Student: The target is a pyridoxamine 5'-phosphate oxidase family protein from Actinomycetota: MPKPHELDLPTCERLLWRGAFGRVGMVSPRGPEIVPVNYAVHGQAVLVHTAADGILARHANGADLVFEVDAVDHDYWRGFSVVARGRGELLDSLPEGATPPRAWAGGERRQVLRIAWSELTGRAVGRATGLETLLPVHRAFG

The starting minibinder is: GLSAEELEAKIDELDKEIRALDKENSKALKVYRDAPTAEKKASRKSYYKIDGGLVAKMAVKQKEIFALEEELEALQ

Predicted structure:
């Protein structure tokens, strides 16, 4: 049986930079929250478009957040999870030069949640080379 | 058919090739990540093309490894 193992930082970076969908974890007044999100990476930060009046817009600014991306290949018993930890910051617009996160549904009034990570870790089970193949190919944007 | 030792050697060779592709991918990411703001959009497009090509090559080799691993499992 494959055992979990720790991924090195370069691998965590490649997987994080390659992914496009993950989830934000936080604590709100009602307790723990997990919010699925599309994301992009810019510099040392995760960028997420937030829904107007959503949980992230109301509670993530100044909060300690986790961000996680994963993929599993059930046919070959391998997978990974990468976790970025940092404080959330709500911005009115994307930083200059940033790739926009892919929007799922059109929200007219969106902010950007920025999570500049202070810690980036990852774990895998099974074969740990070529984990990028578990993630979707980047699409070219005009 | 191939012996267990021969199968393991082929798997190891493919694994080395995938690690080399990972190194190329890290280099390409560094170029994009370090690009000046004014060049970010063009650099992003170039990086996505390079990344897509490298990952496609990894996928082919990974599939070969899994087939060899199934052969090896069948010998045991």
């Amino acid at each position: 049986m494959p055992k979990p193992h720790e991924l090195d930082l370069p691998t965590c970076e490649r997987l994080l930079w390659r992914g496009a969908f993950g989830r934000v974890g936080m604590v709100s007044p009602r307790g723990p929250e997990i919010v699925p999100v599309n994301y992009a990476v810019h510099g040392q930060a995760v960028l997420v478009h937030t829904a107007a009046d959503g949980i992230l817009a109301r509670h993530a600014n100044g909060a300690d957040l986790v961000f996680e991306v994963d993929a599993v290949d059930h046919d070959y018993w391998r997978g990974f999870s990468v976790v970025a930890r940092g404080r959330g910051e709500l911005l009115d617009s994307l930083p200059e030069g940033a790739t926009p996160p892919r929007a799922w549904a059109g929200g007219e009034r969106r902010q950007v949640l920025r999570i500049a990570w202070s810690e980036l870790t990852g774990r895998a089970v099974g074969r740990a080379t070529g984990l990028e193949t578990l993630l979707p190919v980047h699409r070219a944007f005009g | 058919g191939l012996s267990a030792e021969e199968l393991e050697a082929k798997i190891d060779e493919l694994d080395k090739e995938i690690r080399a592709l990972d190194k190329e991918n890290s280099k390409a990411l560094k170029v994009y990540r370090d690009a000046p703001t004014a060049e970010k959009k063009a650099s992003r497009k170039s990086y996505y093309k390079i990344d897509g090509g490298l990952v496609a090559k990894m996928a082919v080799k990974q599939k070969e490894i899994f087939a060899l691993e199934e052969e090896l499992e069948a010998l045991q």

How does it sit?

Tutor: Two helices meet the target. On the first, D15 pairs with target R127, D22 with target R14 and R33 with target E13, while L29 rests against target E13, R14 and W17. The second runs from R44, at target T99, to F66, at target Y76 and R78. All structures and binding effects here are computed, and none has been tested experimentally.

Student: What does R44F+M58L do?

Tutor: Predicted binding is essentially unchanged. On the second helix, F44 gives up arginine's hydrogen bond to target T99 and meets target F141, while L58 shifts from target E132 to G130 and T133. Gains and losses may cancel.

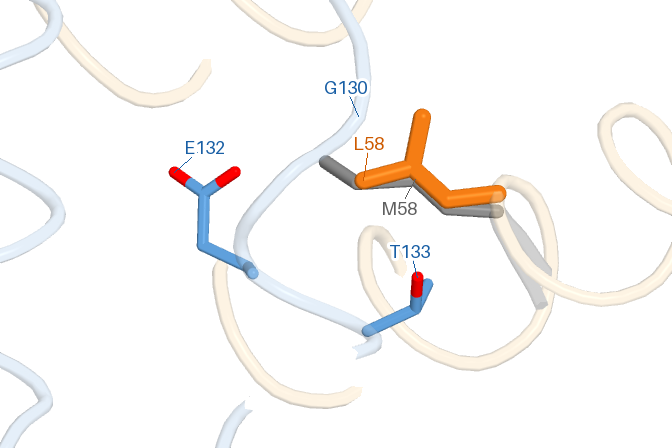
M58L near target G130, E132 and T133, with the old side chain gray, the new one orange and target residues blue. Dashes in these pictures mark polar contacts in a single prediction; only those that persist from model to model count as bonds in the text.

Student: And N25D+R44E?

Tutor: This mutant is a poorer predicted binder. D25 still touches target R14, and E44 keeps a hydrogen bond to target T99, but binder T37 and K40 lose the target's E96–G97 loop. Reversing the charge near E96 may contribute, though neither change is isolated.

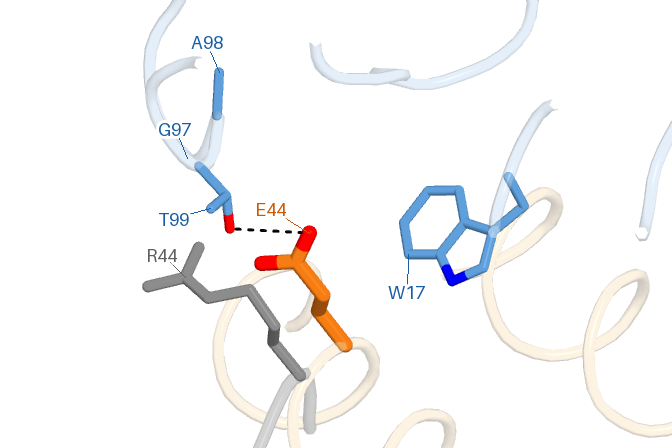
R44E with target W17, G97, A98 and T99.

Student: What about E70D?

Tutor: The calculation shows no real difference. Both acids only graze target Y76 from the edge of the interface, so we keep the baseline.

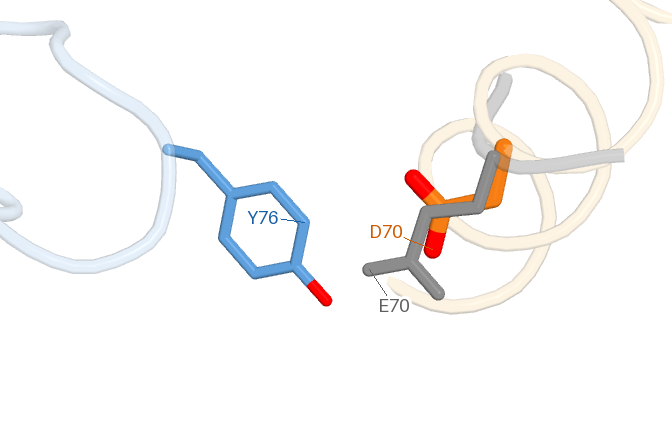
E70D beside target Y76.

Student: D15Y?

Tutor: Predicted binding is reduced. Tyrosine still touches target R127 and T129, but a hydrogen bond to R127 replaces the salt bridge. That arginine probably prefers a negative partner here.

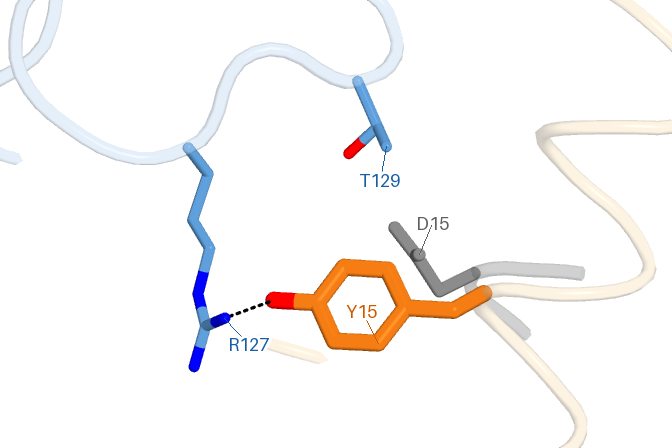
D15Y with target R127 and T129.

Student: How does I65T fare?

Tutor: It is computed to be favorable and becomes the baseline. Threonine lies against target R127 as isoleucine does, and binder Q62 gains a hydrogen bond to the target's T129 backbone. A smaller, more polar neighbor may suit the arginine, though the contacts explain little.

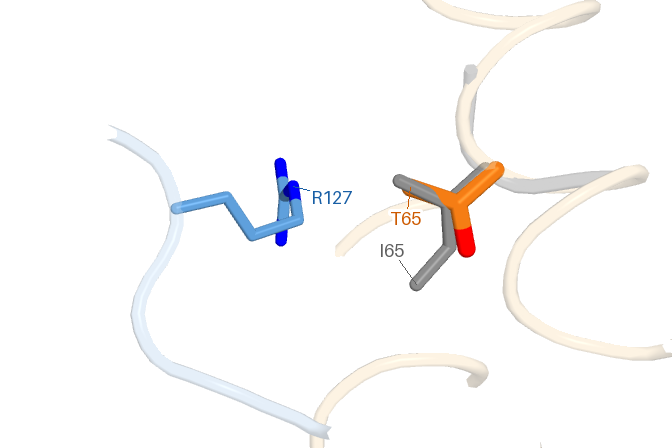
I65T beside target R127.

Student: M58R?

Tutor: It is strongly disfavored by the calculation. Methionine lies against target E132, so arginine might seem a natural partner, but the mutant has no reliably modeled binding arrangement. Its contacts therefore cannot tell us why.

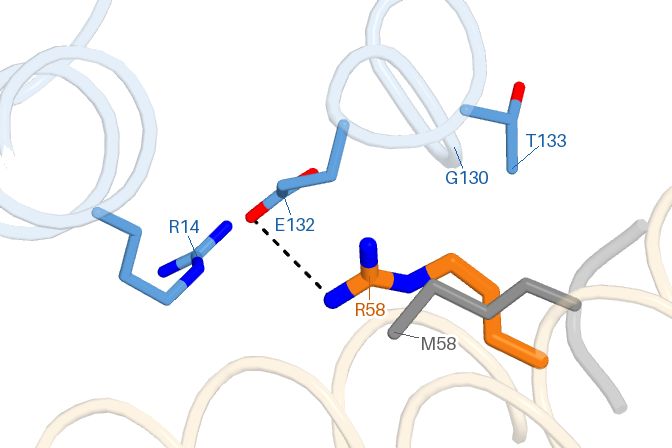
M58R with target R14, G130, E132 and T133.

Student: What happens with R44H?

Tutor: That is expected to hurt. Histidine keeps the hydrogen bond to target T99 but loses the one arginine makes to the target's G97 backbone in this baseline. Arginine's reach may help it hold this loop.

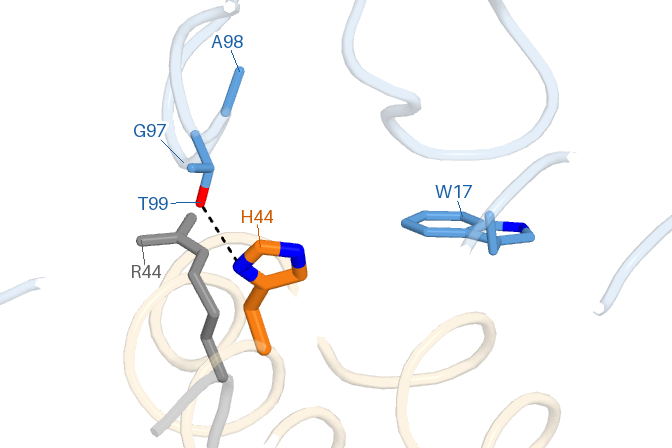
R44H with target W17, G97, A98 and T99.

Student: T65D+F66Y?

Tutor: Together they reduce predicted binding. D65 forms a salt bridge with target R127, and Y66 adds a hydrogen bond to target R78, but binder D15 and Q62 lose their hydrogen bonds to target T129. New polar contacts can come at the expense of existing ones.

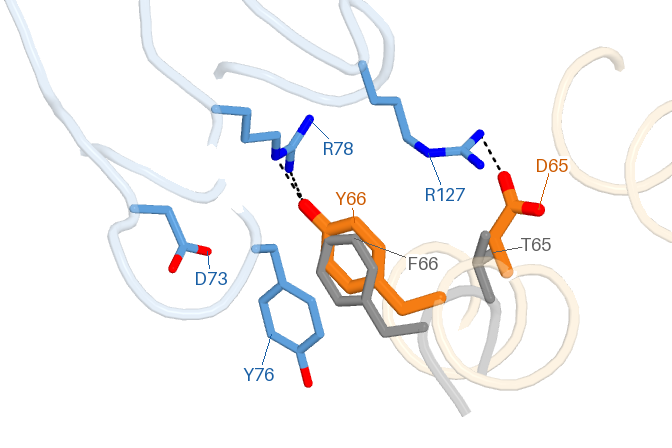
T65D+F66Y with target D73, Y76, R78 and R127.

Student: And L29H?

Tutor: It gives a poorer predicted binder. Histidine retains target R14 and W17 but loses E13, and binder R33 leaves W17. Nonpolar leucine probably fits better between the tryptophan ring and the carbon stems of the charged residues.

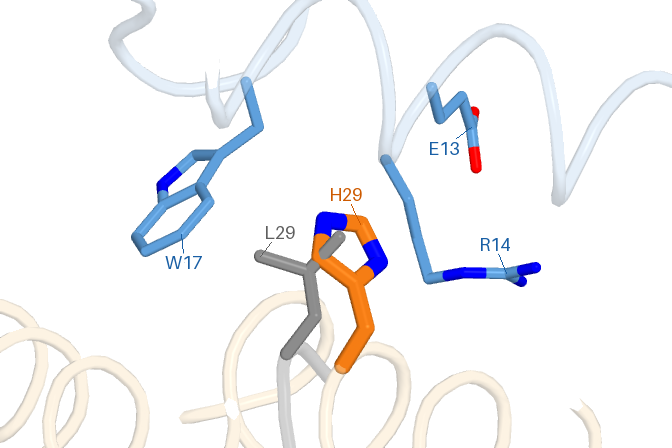
L29H with target E13, R14 and W17.

Student: What of M58I+Q62D?

Tutor: Predicted binding is improved, and both changes join the baseline. D62 trades glutamine's hydrogen bond to the target's T129 backbone for a salt bridge with target R78. I58 only brushes target G130 and T133, while binder F66 gains contact with target R127. The charge pair is a plausible cause, but the two changes cannot be separated.

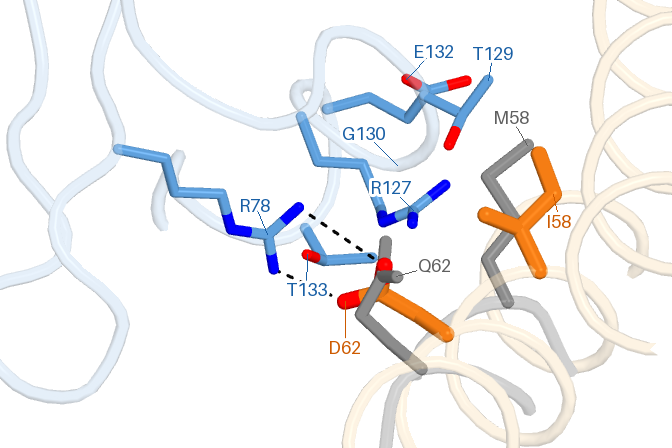
M58I+Q62D with target R78, R127, T129, G130, E132 and T133.

Student: T37L?

Tutor: Predicted binding stays about level, so T37 remains. Either side chain rests against target E96, and extra nonpolar bulk seems to offer little beside that acid.

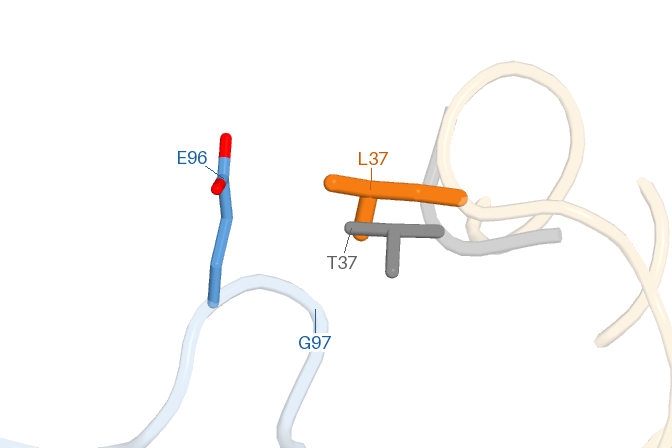
T37L near target E96 and G97.

Student: How about K49Y?

Tutor: It is computed to be very unfavorable. Lysine has no consistent target contact, and tyrosine only skims target H138. Yet binder T37 loses target E96, R44 loses target T99, and Y48 gains target W17 and R18. A peripheral change apparently shifts how the second helix sits.

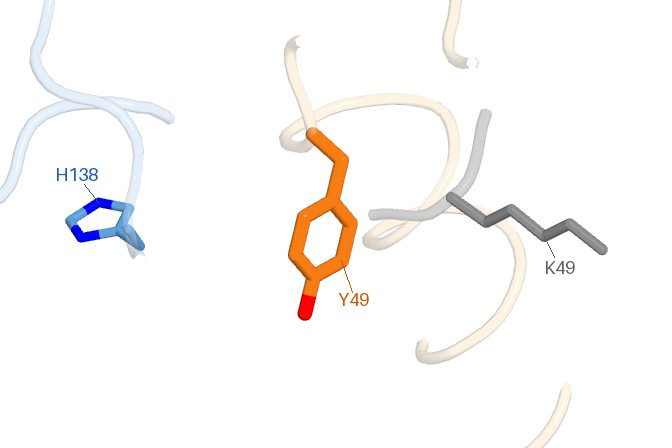
K49Y near target H138, with the old binder laid onto the new pose.

Student: L29F?

Tutor: Predicted binding is sharply reduced. Phenylalanine touches target E13, R14 and W17 just as leucine does, but binder R33 loses W17 and D15 loses its hydrogen bond to target T129. The ring may disturb the seating of the first helix.

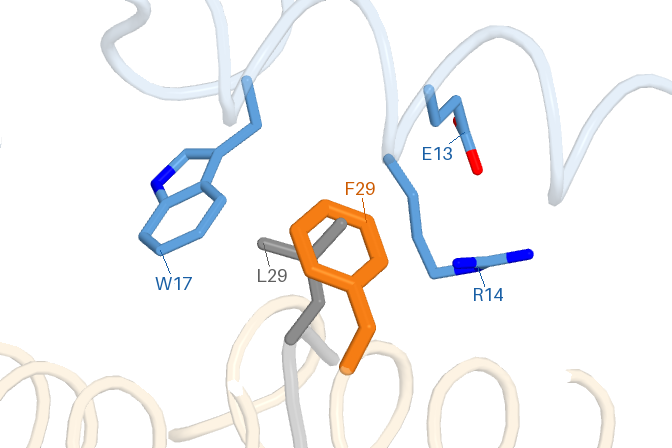
L29F with target E13, R14 and W17.

Student: What does D22E do?

Tutor: The calculation favors it, making it the new baseline. Glutamate keeps the salt bridge to target R14, adds a hydrogen bond to the target's G130 backbone and rests against target E132. Its extra carbon seems to supply useful reach, although the like charge of E132 remains close.

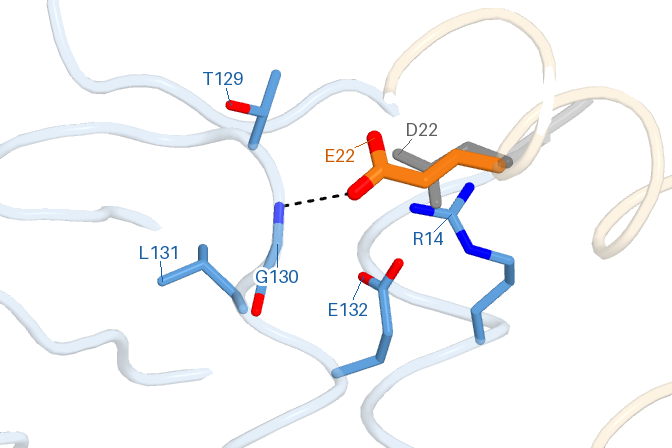
D22E with target R14, T129, G130, L131 and E132.

Student: And F66Y alone?

Tutor: Predicted binding is about the same, so F66 stays. Either ring contacts target Y76, R78 and R127, and tyrosine's hydrogen bond to R78 brings no clear gain. This points to T65D as the trouble in the earlier pair, though the baseline differs.

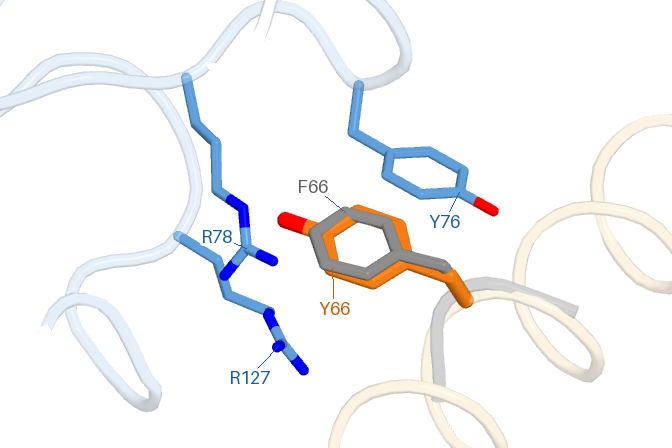
F66Y with target Y76, R78 and R127.

Student: L29Y+R44P?

Tutor: This is a much poorer predicted binder. Y29 loses target R14, as does the salt bridge from binder E22. P44 abandons target G97 and T99, and proline also tends to disrupt helices. Either change could be responsible.

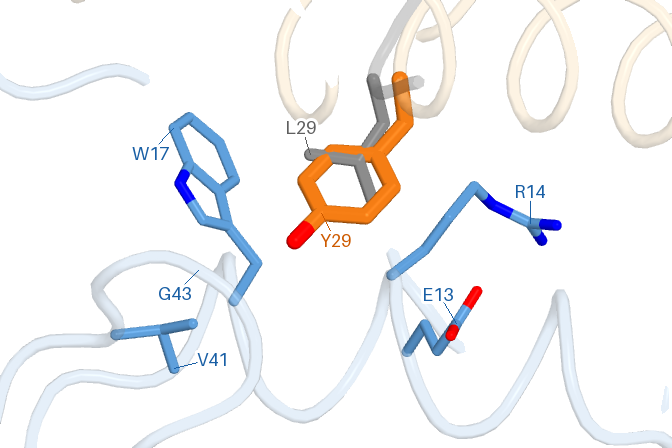
L29Y with target E13, R14, W17, V41 and G43.

Student: L29E+V55A?

Tutor: The pair is expected to hurt greatly. E29 keeps only target W17, and its charge may be unwelcome near target E13. Valine lies against target R18 and E132, whereas A55 hardly reaches target R18 and V137. Both changes remove nonpolar surface, and their effects are not separated.

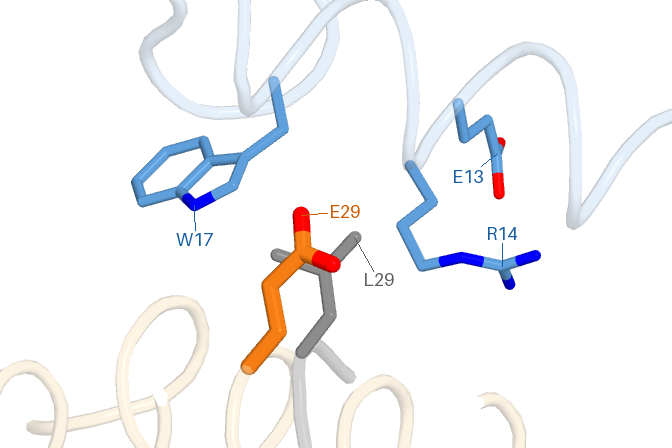
L29E with target E13, R14 and W17.

Student: Which design is best overall?

Tutor: The one carrying D22E+M58I+Q62D+I65T, a far better predicted binder than the start, with a confidently modeled interface: GLSAEELEAKIDELDKEIRALEKENSKALKVYRDAPTAEKKASRKSYYKIDGGLVAKIAVKDKETFALEEELEALQ

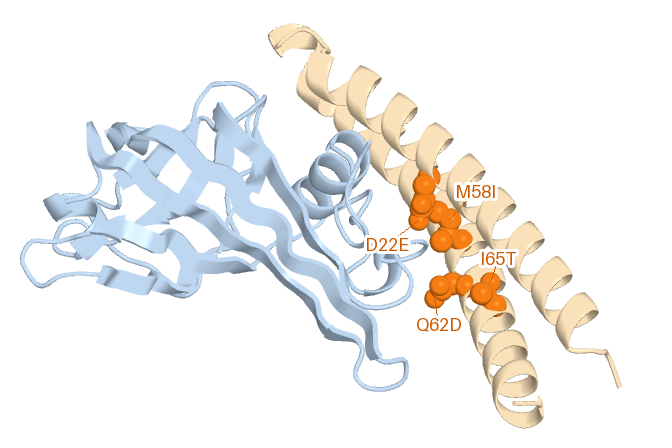
The final complex, with the target pale blue, the binder pale orange and side chains differing from the start as orange spheres.

Student: So what does this target want?

Tutor: The predictions favor well-placed acids facing its arginines: binder D15 at target R127, the longer E22 at target R14 and, judging from a paired change, D62 at target R78. Binder D51 and E69 also pair with target R18 and R127, though neither is varied.

Between these charges, they favor moderate nonpolar side chains, above all binder L29 against target W17, with V55 and I58 by target E132 on less direct evidence. Binder position 65 does best with small, neutral threonine, and 66 accepts phenylalanine or tyrosine. At 44, arginine suits the target's G97–T99 loop, though phenylalanine is tolerated alongside M58L.

They disfavor rings at binder position 29, tyrosine at 15 or 49, histidine at 44, arginine at 58 and probably aspartate at 65. An added contact is not enough, especially when neighboring residues lose theirs.